Mutating a nanobody against an Oxalobacteraceae carrier domain protein

The target was a carrier domain-containing protein from Oxalobacteraceae, and the sequence used may represent a single domain of it. Its binding site combined an acidic helical face, interspersed with hydrophobic side chains, and a stretch near the C-terminus.

Target sequence: MSDFNNRAALEQKIADILRKLLMIEDDIVLDVKADLVGQIGLDSIEAFDAVATLHEILGESIPTTFNPKASNSIDLLSTYIFQQFGDTGVGKILAVDIDELNMADADDSL

Starting nanobody: EVQLLESGGGLVQAGDSLRLSCAASGRTSSIKATGWFRQAPGKEREFVAAIGSSSGVTYYADSVKGRFTISRDNAKNTVYLQMNSLKPEDTAIYYCAASSGYIFFRRGDERFYDYWGQGTQVTVSS

Modelled complex:
Amino acid sequence: MSDFNNRAALEQKIADILRKLLMIEDDIVLDVKADLVGQIGLDSIEAFDAVATLHEILGESIPTTFNPKASNSIDLLSTYIFQQFGDTGVGKILAVDIDELNMADADDSL
Amino acid sequence: EVQLLESGGGLVQAGDSLRLSCAASGRTSSIKATGWFRQAPGKEREFVAAIGSSSGVTYYADSVKGRFTISRDNAKNTVYLQMNSLKPEDTAIYYCAASSGYIFFRRGDERFYDYWGQGTQVTVSS
Repeated sequence: MSDFNNRAALEQKIADILRKLLMIEDDIVLDVKADLVGQIGLDSIEAFDAVATLHEILGESIPTTFNPKASNSIDLLSTYIFQQFGDTGVGKILAVDIDELNMADADDSL
Repeated sequence: EVQLLESGGGLVQAGDSLRLSCAASGRTSSIKATGWFRQAPGKEREFVAAIGSSSGVTYYADSVKGRFTISRDNAKNTVYLQMNSLKPEDTAIYYCAASSGYIFFRRGDERFYDYWGQGTQVTVSS
């Protein structure tokens, strides 16, 4: 475990995950503290899907105590991951291969 | 290299219950999500339900919400679809499908499921 919480790296990785899953253009800057609804129009279905995806990456069920407001910003998601899963969970998120997040690319067309 | 085998289909009366099973074998640790699709004669295959392997998150098509429950027994590598209050319009071949990717943004899109069973027939008579 590093003495750093890897907070900045985690925030960037979550931004990269959201960008890939929501197909956000590379030139749109995601502010980690700003409300995701205002920045990118994240609706409640997309927020739930993002939370579900992060927990699948972590290999963990969503706790019954999960506060949906944790999905309001990248900053709040990062705080939640640190608080709930510690350095081990942060490491799992940081290890994600962004290119593996979309399984059904155009491969069906060969 | 995942094989899926559905079981539990059959002929039932409207209002009856039926439980489908989907047993996975092979490289089952690679499965991130499992779903059920169905296809009635002359219709396109449609999404029924899905469950995340670790998250436990479930999704249902509107037509089955409140009547169907998807669940998983990870020790047995088996996913179940409990179907209650069956209607004649539930008549279809039911397919189990699995994905090695993260499908929650695309849960109803069959193209995102890598592995498919051969299907089990469910027939609901009035």

Residues are numbered sequentially along each chain, not by an antibody scheme. The nanobody initially engaged the site mainly through CDR2, around target E56, and CDR3, around target D49 and T53. Each round mutated the best design so far, called the template, and was compared with it. All structures and effects on binding were computed, and none has been tested experimentally.

Round 1. F104I and F105L replaced two aromatic residues in CDR3. F104 had rested against target D49, A52, T53 and E56, and F105 against target L21, L22, E46, D49 and A50. The variant ranked higher and became the template. I104 touched target L21 and D49, L105 had no lasting contact, and binder R107 lost its salt bridge to target D49. Meanwhile, binder Y102 left target T53, reached target V96 and formed backbone hydrogen bonds with target E100 and N102. The smaller side chains may have let the loop settle against the C-terminal stretch.

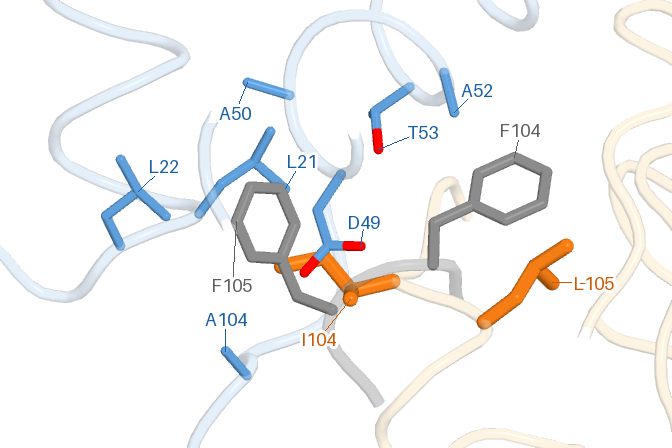
F104I and F105L near target L21, D49 and T53, with old side chains in gray, new ones in orange and target residues in blue. Here and below, any dashes link polar atoms that lie close in one sampled model; the text follows the consensus of the predictions, so the two can differ.

Round 2. G52A and S54D in CDR2 were combined with F112A in CDR3. G52 had grazed target E56, S54 had touched target G59 and hydrogen-bonded to E56 through its backbone, and F112 had lain against target N102 and A104. The predicted effect was strongly negative. No reliable complex was modeled. An aspartate beside target E56 could have been repelled, and A112 offered little hydrophobic surface, but the causes could not be separated.

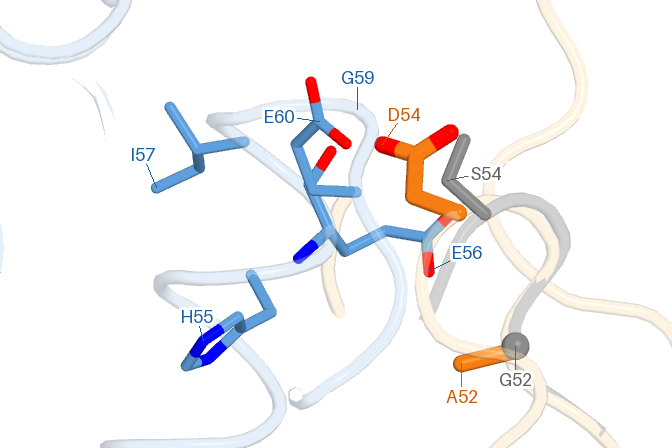
S54D and G52A overlaid on the template's pose, near target H55, E56 and G59.

Round 3. S55K changed a CDR2 serine that had hydrogen-bonded to target E56 through both backbone and side chain. This mutation was predicted to impair binding severely. The model could not place the nanobody with confidence. Although lysine complements an acidic surface in charge, it probably could not reproduce the short, closely fitted hydrogen bond of the serine hydroxyl.

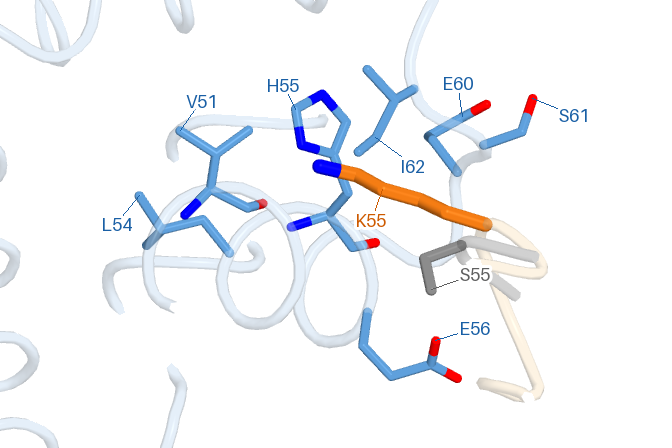
S55K overlaid on the template's pose, beside target H55, E56 and I62.

Round 4. S99A altered a residue at the start of CDR3 that had no persistent contact with the target. It was predicted to be beneficial and was carried forward. A99 made no lasting contact either, but the backbone of binder I103 gained a hydrogen bond to target T53. The effect was presumably indirect, through the shape of the loop.

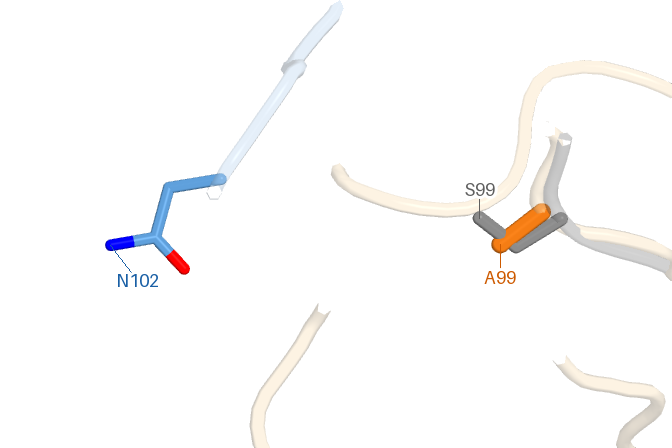
S99A, shown with target N102.

Round 5. R107Q and F112L both lay in CDR3. R107 had hydrogen-bonded to the backbone of target L21, and F112 had covered target N102, M103 and A104. The pair was predicted to be neutral, and the template was retained. Q107 touched target A104 and hydrogen-bonded to its backbone, while L112 kept the phenylalanine's partners. Binder I104 and D109 gained contacts with the C-terminal stretch, but those of binder I103 and R106 with target T53 and D49 disappeared. Gains and losses apparently balanced.

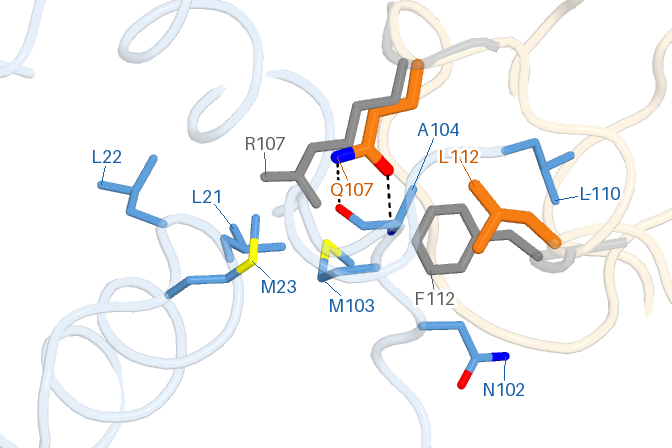
F112L and R107Q, with target L21, N102, M103 and A104.

Round 6. Y102R, I104K and R107M changed three CDR3 residues. Y102 had nestled among target E56, I57, V96, E100 and L101, with backbone hydrogen bonds to target E100 and N102. I104 had touched target L21 and D49, and R107 had bonded to the target L21 backbone. The variant ranked far lower. It yielded no dependable binding pose, plausibly because two charged side chains now occupied partly hydrophobic surroundings.

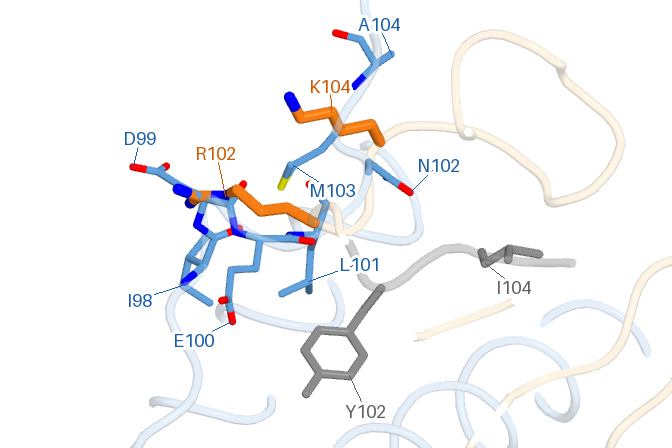
Y102R and I104K overlaid on the template's pose, near target E100, L101 and N102.

Round 7. Y102R and R107M were next paired with R111Y, leaving I104 intact. Besides the contacts of Y102 and R107 just described, R111 had shared a backbone hydrogen bond with target D105. By the score, this design was greatly inferior. Its placement was again uncertain, so I104K was not needed for such a loss. Removing the tyrosine ring was a likely cause, though R107M was also common to both rounds.

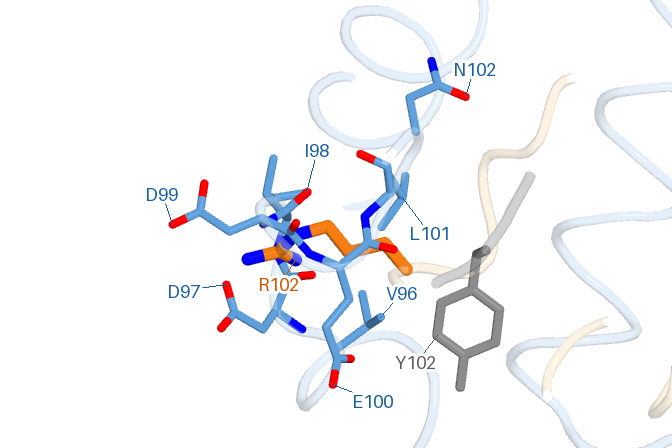
Y102R overlaid on the template's pose, near target V96, E100 and L101.

Round 8. G101S added a side chain where glycine had skimmed target E100 and M103, and I104F restored phenylalanine where isoleucine had met target L21 and D49. Together they were predicted to be highly deleterious. S101 only brushed the target, and F104 added a contact with target L22. However, binder Y102 lost both its side-chain contact and its backbone bond with target E100, and binder I103 lost its bond to target T53. Either mutation may have shifted the loop away from these partners.

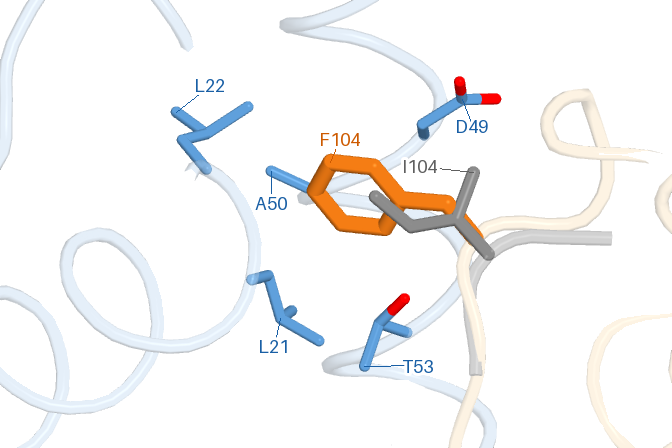
I104F among target L21, L22, D49 and T53.

Round 9. Y102M replaced the tyrosine lying against target I57, V96 and L101, while Y113D replaced one that had only marginal contact with target D105. The variant ranked much lower. No convincing complex emerged. Flexible methionine may have been a poor substitute for a flat ring, and D113 added negative charge near an acidic stretch.

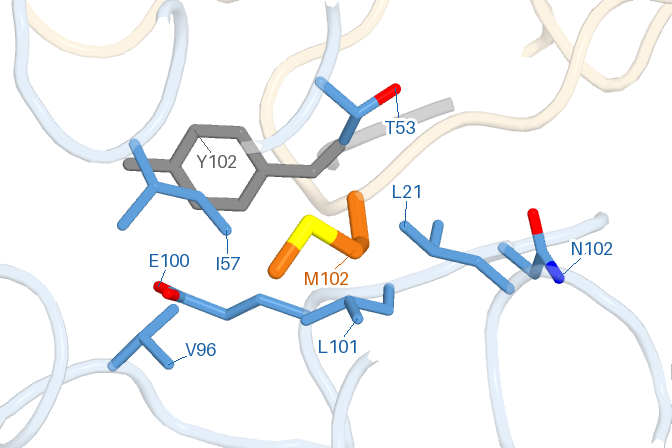
Y102M overlaid on the template's pose, among target I57, V96 and L101.

Round 10. S55D, G101R and Y102H spanned both contacting loops. S55 had hydrogen-bonded to target E56, G101 had grazed target E100 and M103, and Y102 had bridged the helix and the C-terminal stretch. The combination was predicted to impair binding greatly. The pose was unresolved. Aspartate probably repelled target E56, and histidine offered a smaller, more polar ring than tyrosine, but no single mutation could be blamed.

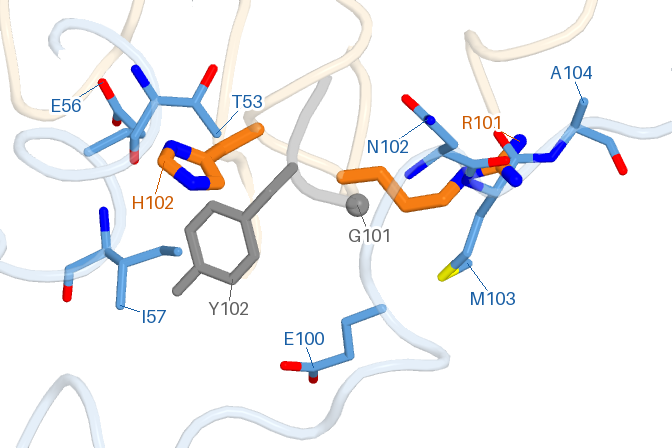
Y102H and G101R overlaid on the template's pose, near target E56, I57, E100 and N102.

Round 11. S54Y enlarged the CDR2 serine beside target E56 and G59, and D114H changed a CDR3 residue that had lightly touched target M103 and D105. The predicted effect was negative. Y54 kept its backbone bond and leaned against target E56 and G59, while H114 remained peripheral. Binder Y102, I103 and R106 lost contacts with target E100, T53 and D49, respectively, which may have outweighed the added surface.

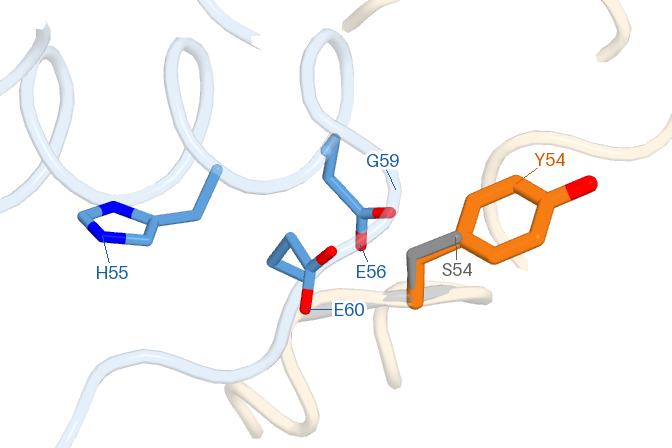
S54Y beside target H55, E56 and G59.

Round 12. G108P replaced a CDR3 glycine that had no consistent target contact. The mutant was inferior by the score. P108 also stayed clear of the target, yet binder Y102 lost target V96, and binder I103 and R107 lost their hydrogen bonds to target T53 and L21. Proline restricts the backbone and probably disturbed a loop shape that glycine had allowed.

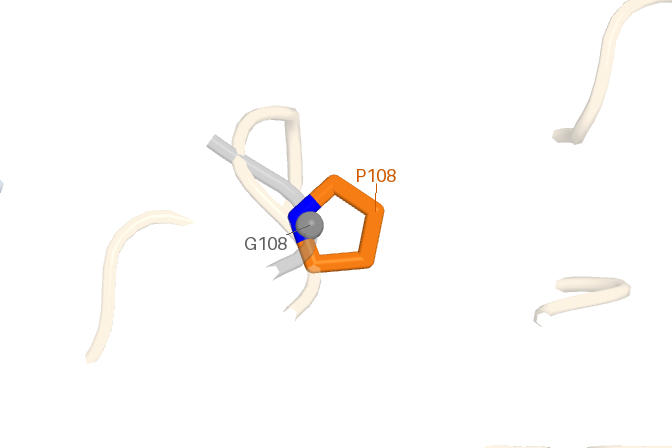
G108P, with no target residue near enough to be drawn.

Round 13. S54Y was combined with R111S and F112I. S54 had contacted target E56 and G59, R111 had made a backbone bond with target D105, and F112 had covered target N102, M103 and A104. This variant ranked lower. Y54 gained a backbone bond with target S61, but S111 disengaged and I112 retained only target A104. A weaker hold on the C-terminal stretch could explain the result, although the tyrosine may also have contributed.

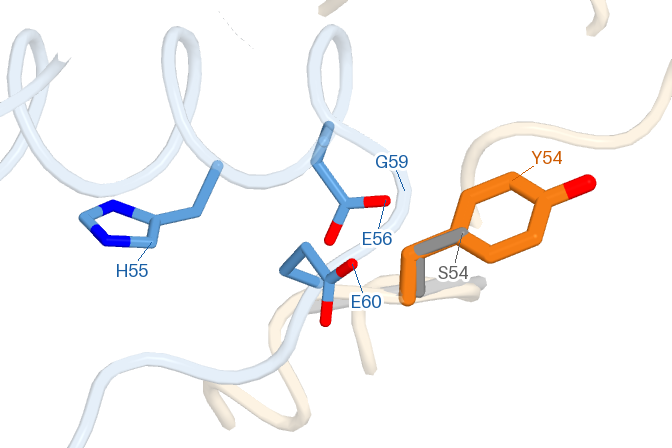
S54Y next to target E56, G59 and E60.

Round 14. I104L and R107W changed the residues nearest target L21. I104 had touched it and target D49, and R107 had hydrogen-bonded to its backbone. The pair was predicted to be strongly deleterious. The modeled arrangement was too uncertain to assign contacts. Bulky tryptophan may have crowded the interface, or leucine may have fitted less well than the beta-branched isoleucine.

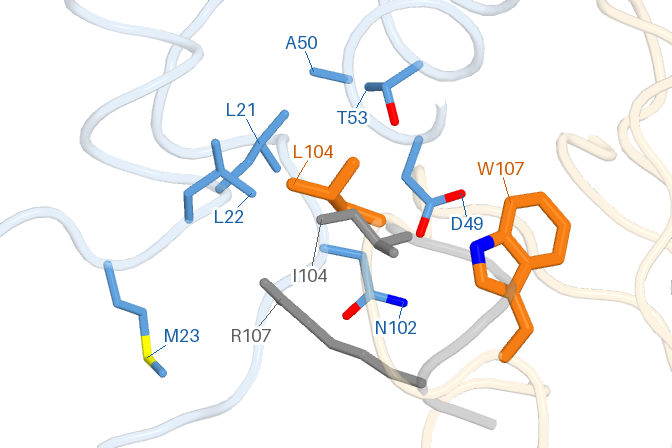
I104L and R107W with target L21, L22 and D49.

Round 15. G101K was introduced with R107Q and F112L. G101 had skimmed target E100 and M103, R107 had bonded to target L21, and F112 had lain against target N102, M103 and A104. The trio was predicted to improve binding and became the template. K101 hydrogen-bonded to the backbone of target D99 and lay along target E100 and N102, while Q107 and L112 made the same contacts as in round 5. Because those two had been neutral on the same template, the gain pointed to G101K, at least in their company. Lysine's reach and positive charge likely suited this acidic stretch. The bond from binder I103 to target T53 was lost and evidently dispensable.

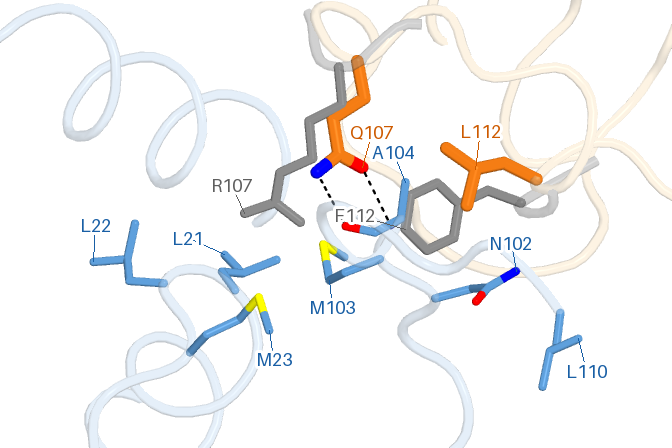
F112L and R107Q near target L21, N102, M103 and A104.

Round 16. S55A removed the hydroxyl that had bonded to target E56, and R106K replaced an arginine that had touched target I45 and formed a salt bridge with target D49. The variant was far inferior by the score. A55 kept its backbone bond but lacked the side-chain one. K106 preserved the salt bridge without reaching target I45, and binder V57 lost target F48. The missing hydroxyl fitted the earlier results at position 55, but R106K could have shared the responsibility.

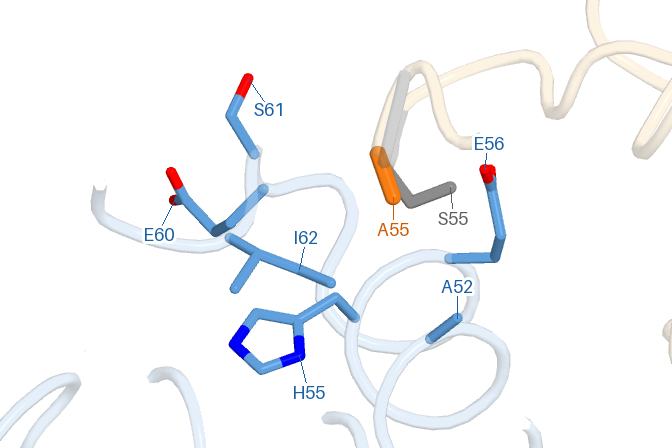
S55A beside target A52, H55 and E56.

The best design overall came from round 15 and carried S99A, G101K, F104I, F105L, R107Q and F112L. It ranked far higher than the starting nanobody, and its interface was predicted with confidence.

Final nanobody: EVQLLESGGGLVQAGDSLRLSCAASGRTSSIKATGWFRQAPGKEREFVAAIGSSSGVTYYADSVKGRFTISRDNAKNTVYLQMNSLKPEDTAIYYCAAASKYIILRQGDERLYDYWGQGTQVTVSS

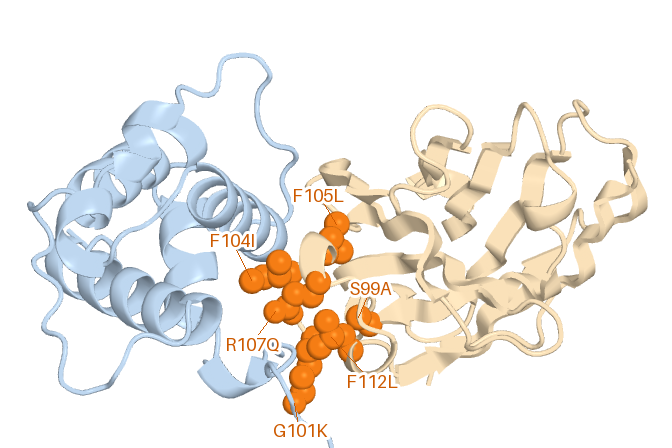
The final complex, with the target in pale blue, the nanobody in pale orange and side chains that differ from the start as orange spheres.

The predictions favored a binder that gripped both the helical face and the C-terminal stretch. In CDR2, this meant serines at 53 to 55 bonding to target E56, especially the small hydrogen-bond donor at 55, with V57 against target F48, A52 and I62. In CDR3, it meant tyrosine at 102 against target I57, V96 and L101, a compact branched side chain at 104 near target L21, and arginine at 106 paired with target D49. Along the C-terminal stretch, the models favored lysine at 101 reaching target D99 and E100, and accepted glutamine at 107 and leucine or phenylalanine at 112 beside target A104. Away from direct contact, they preferred alanine at 99 and glycine over proline at 108. Every variant that replaced S55 or Y102, or added an aspartate facing this acidic site, ranked far lower, and those with added bulk at 54 or 107 also ranked lower, though most carried several mutations.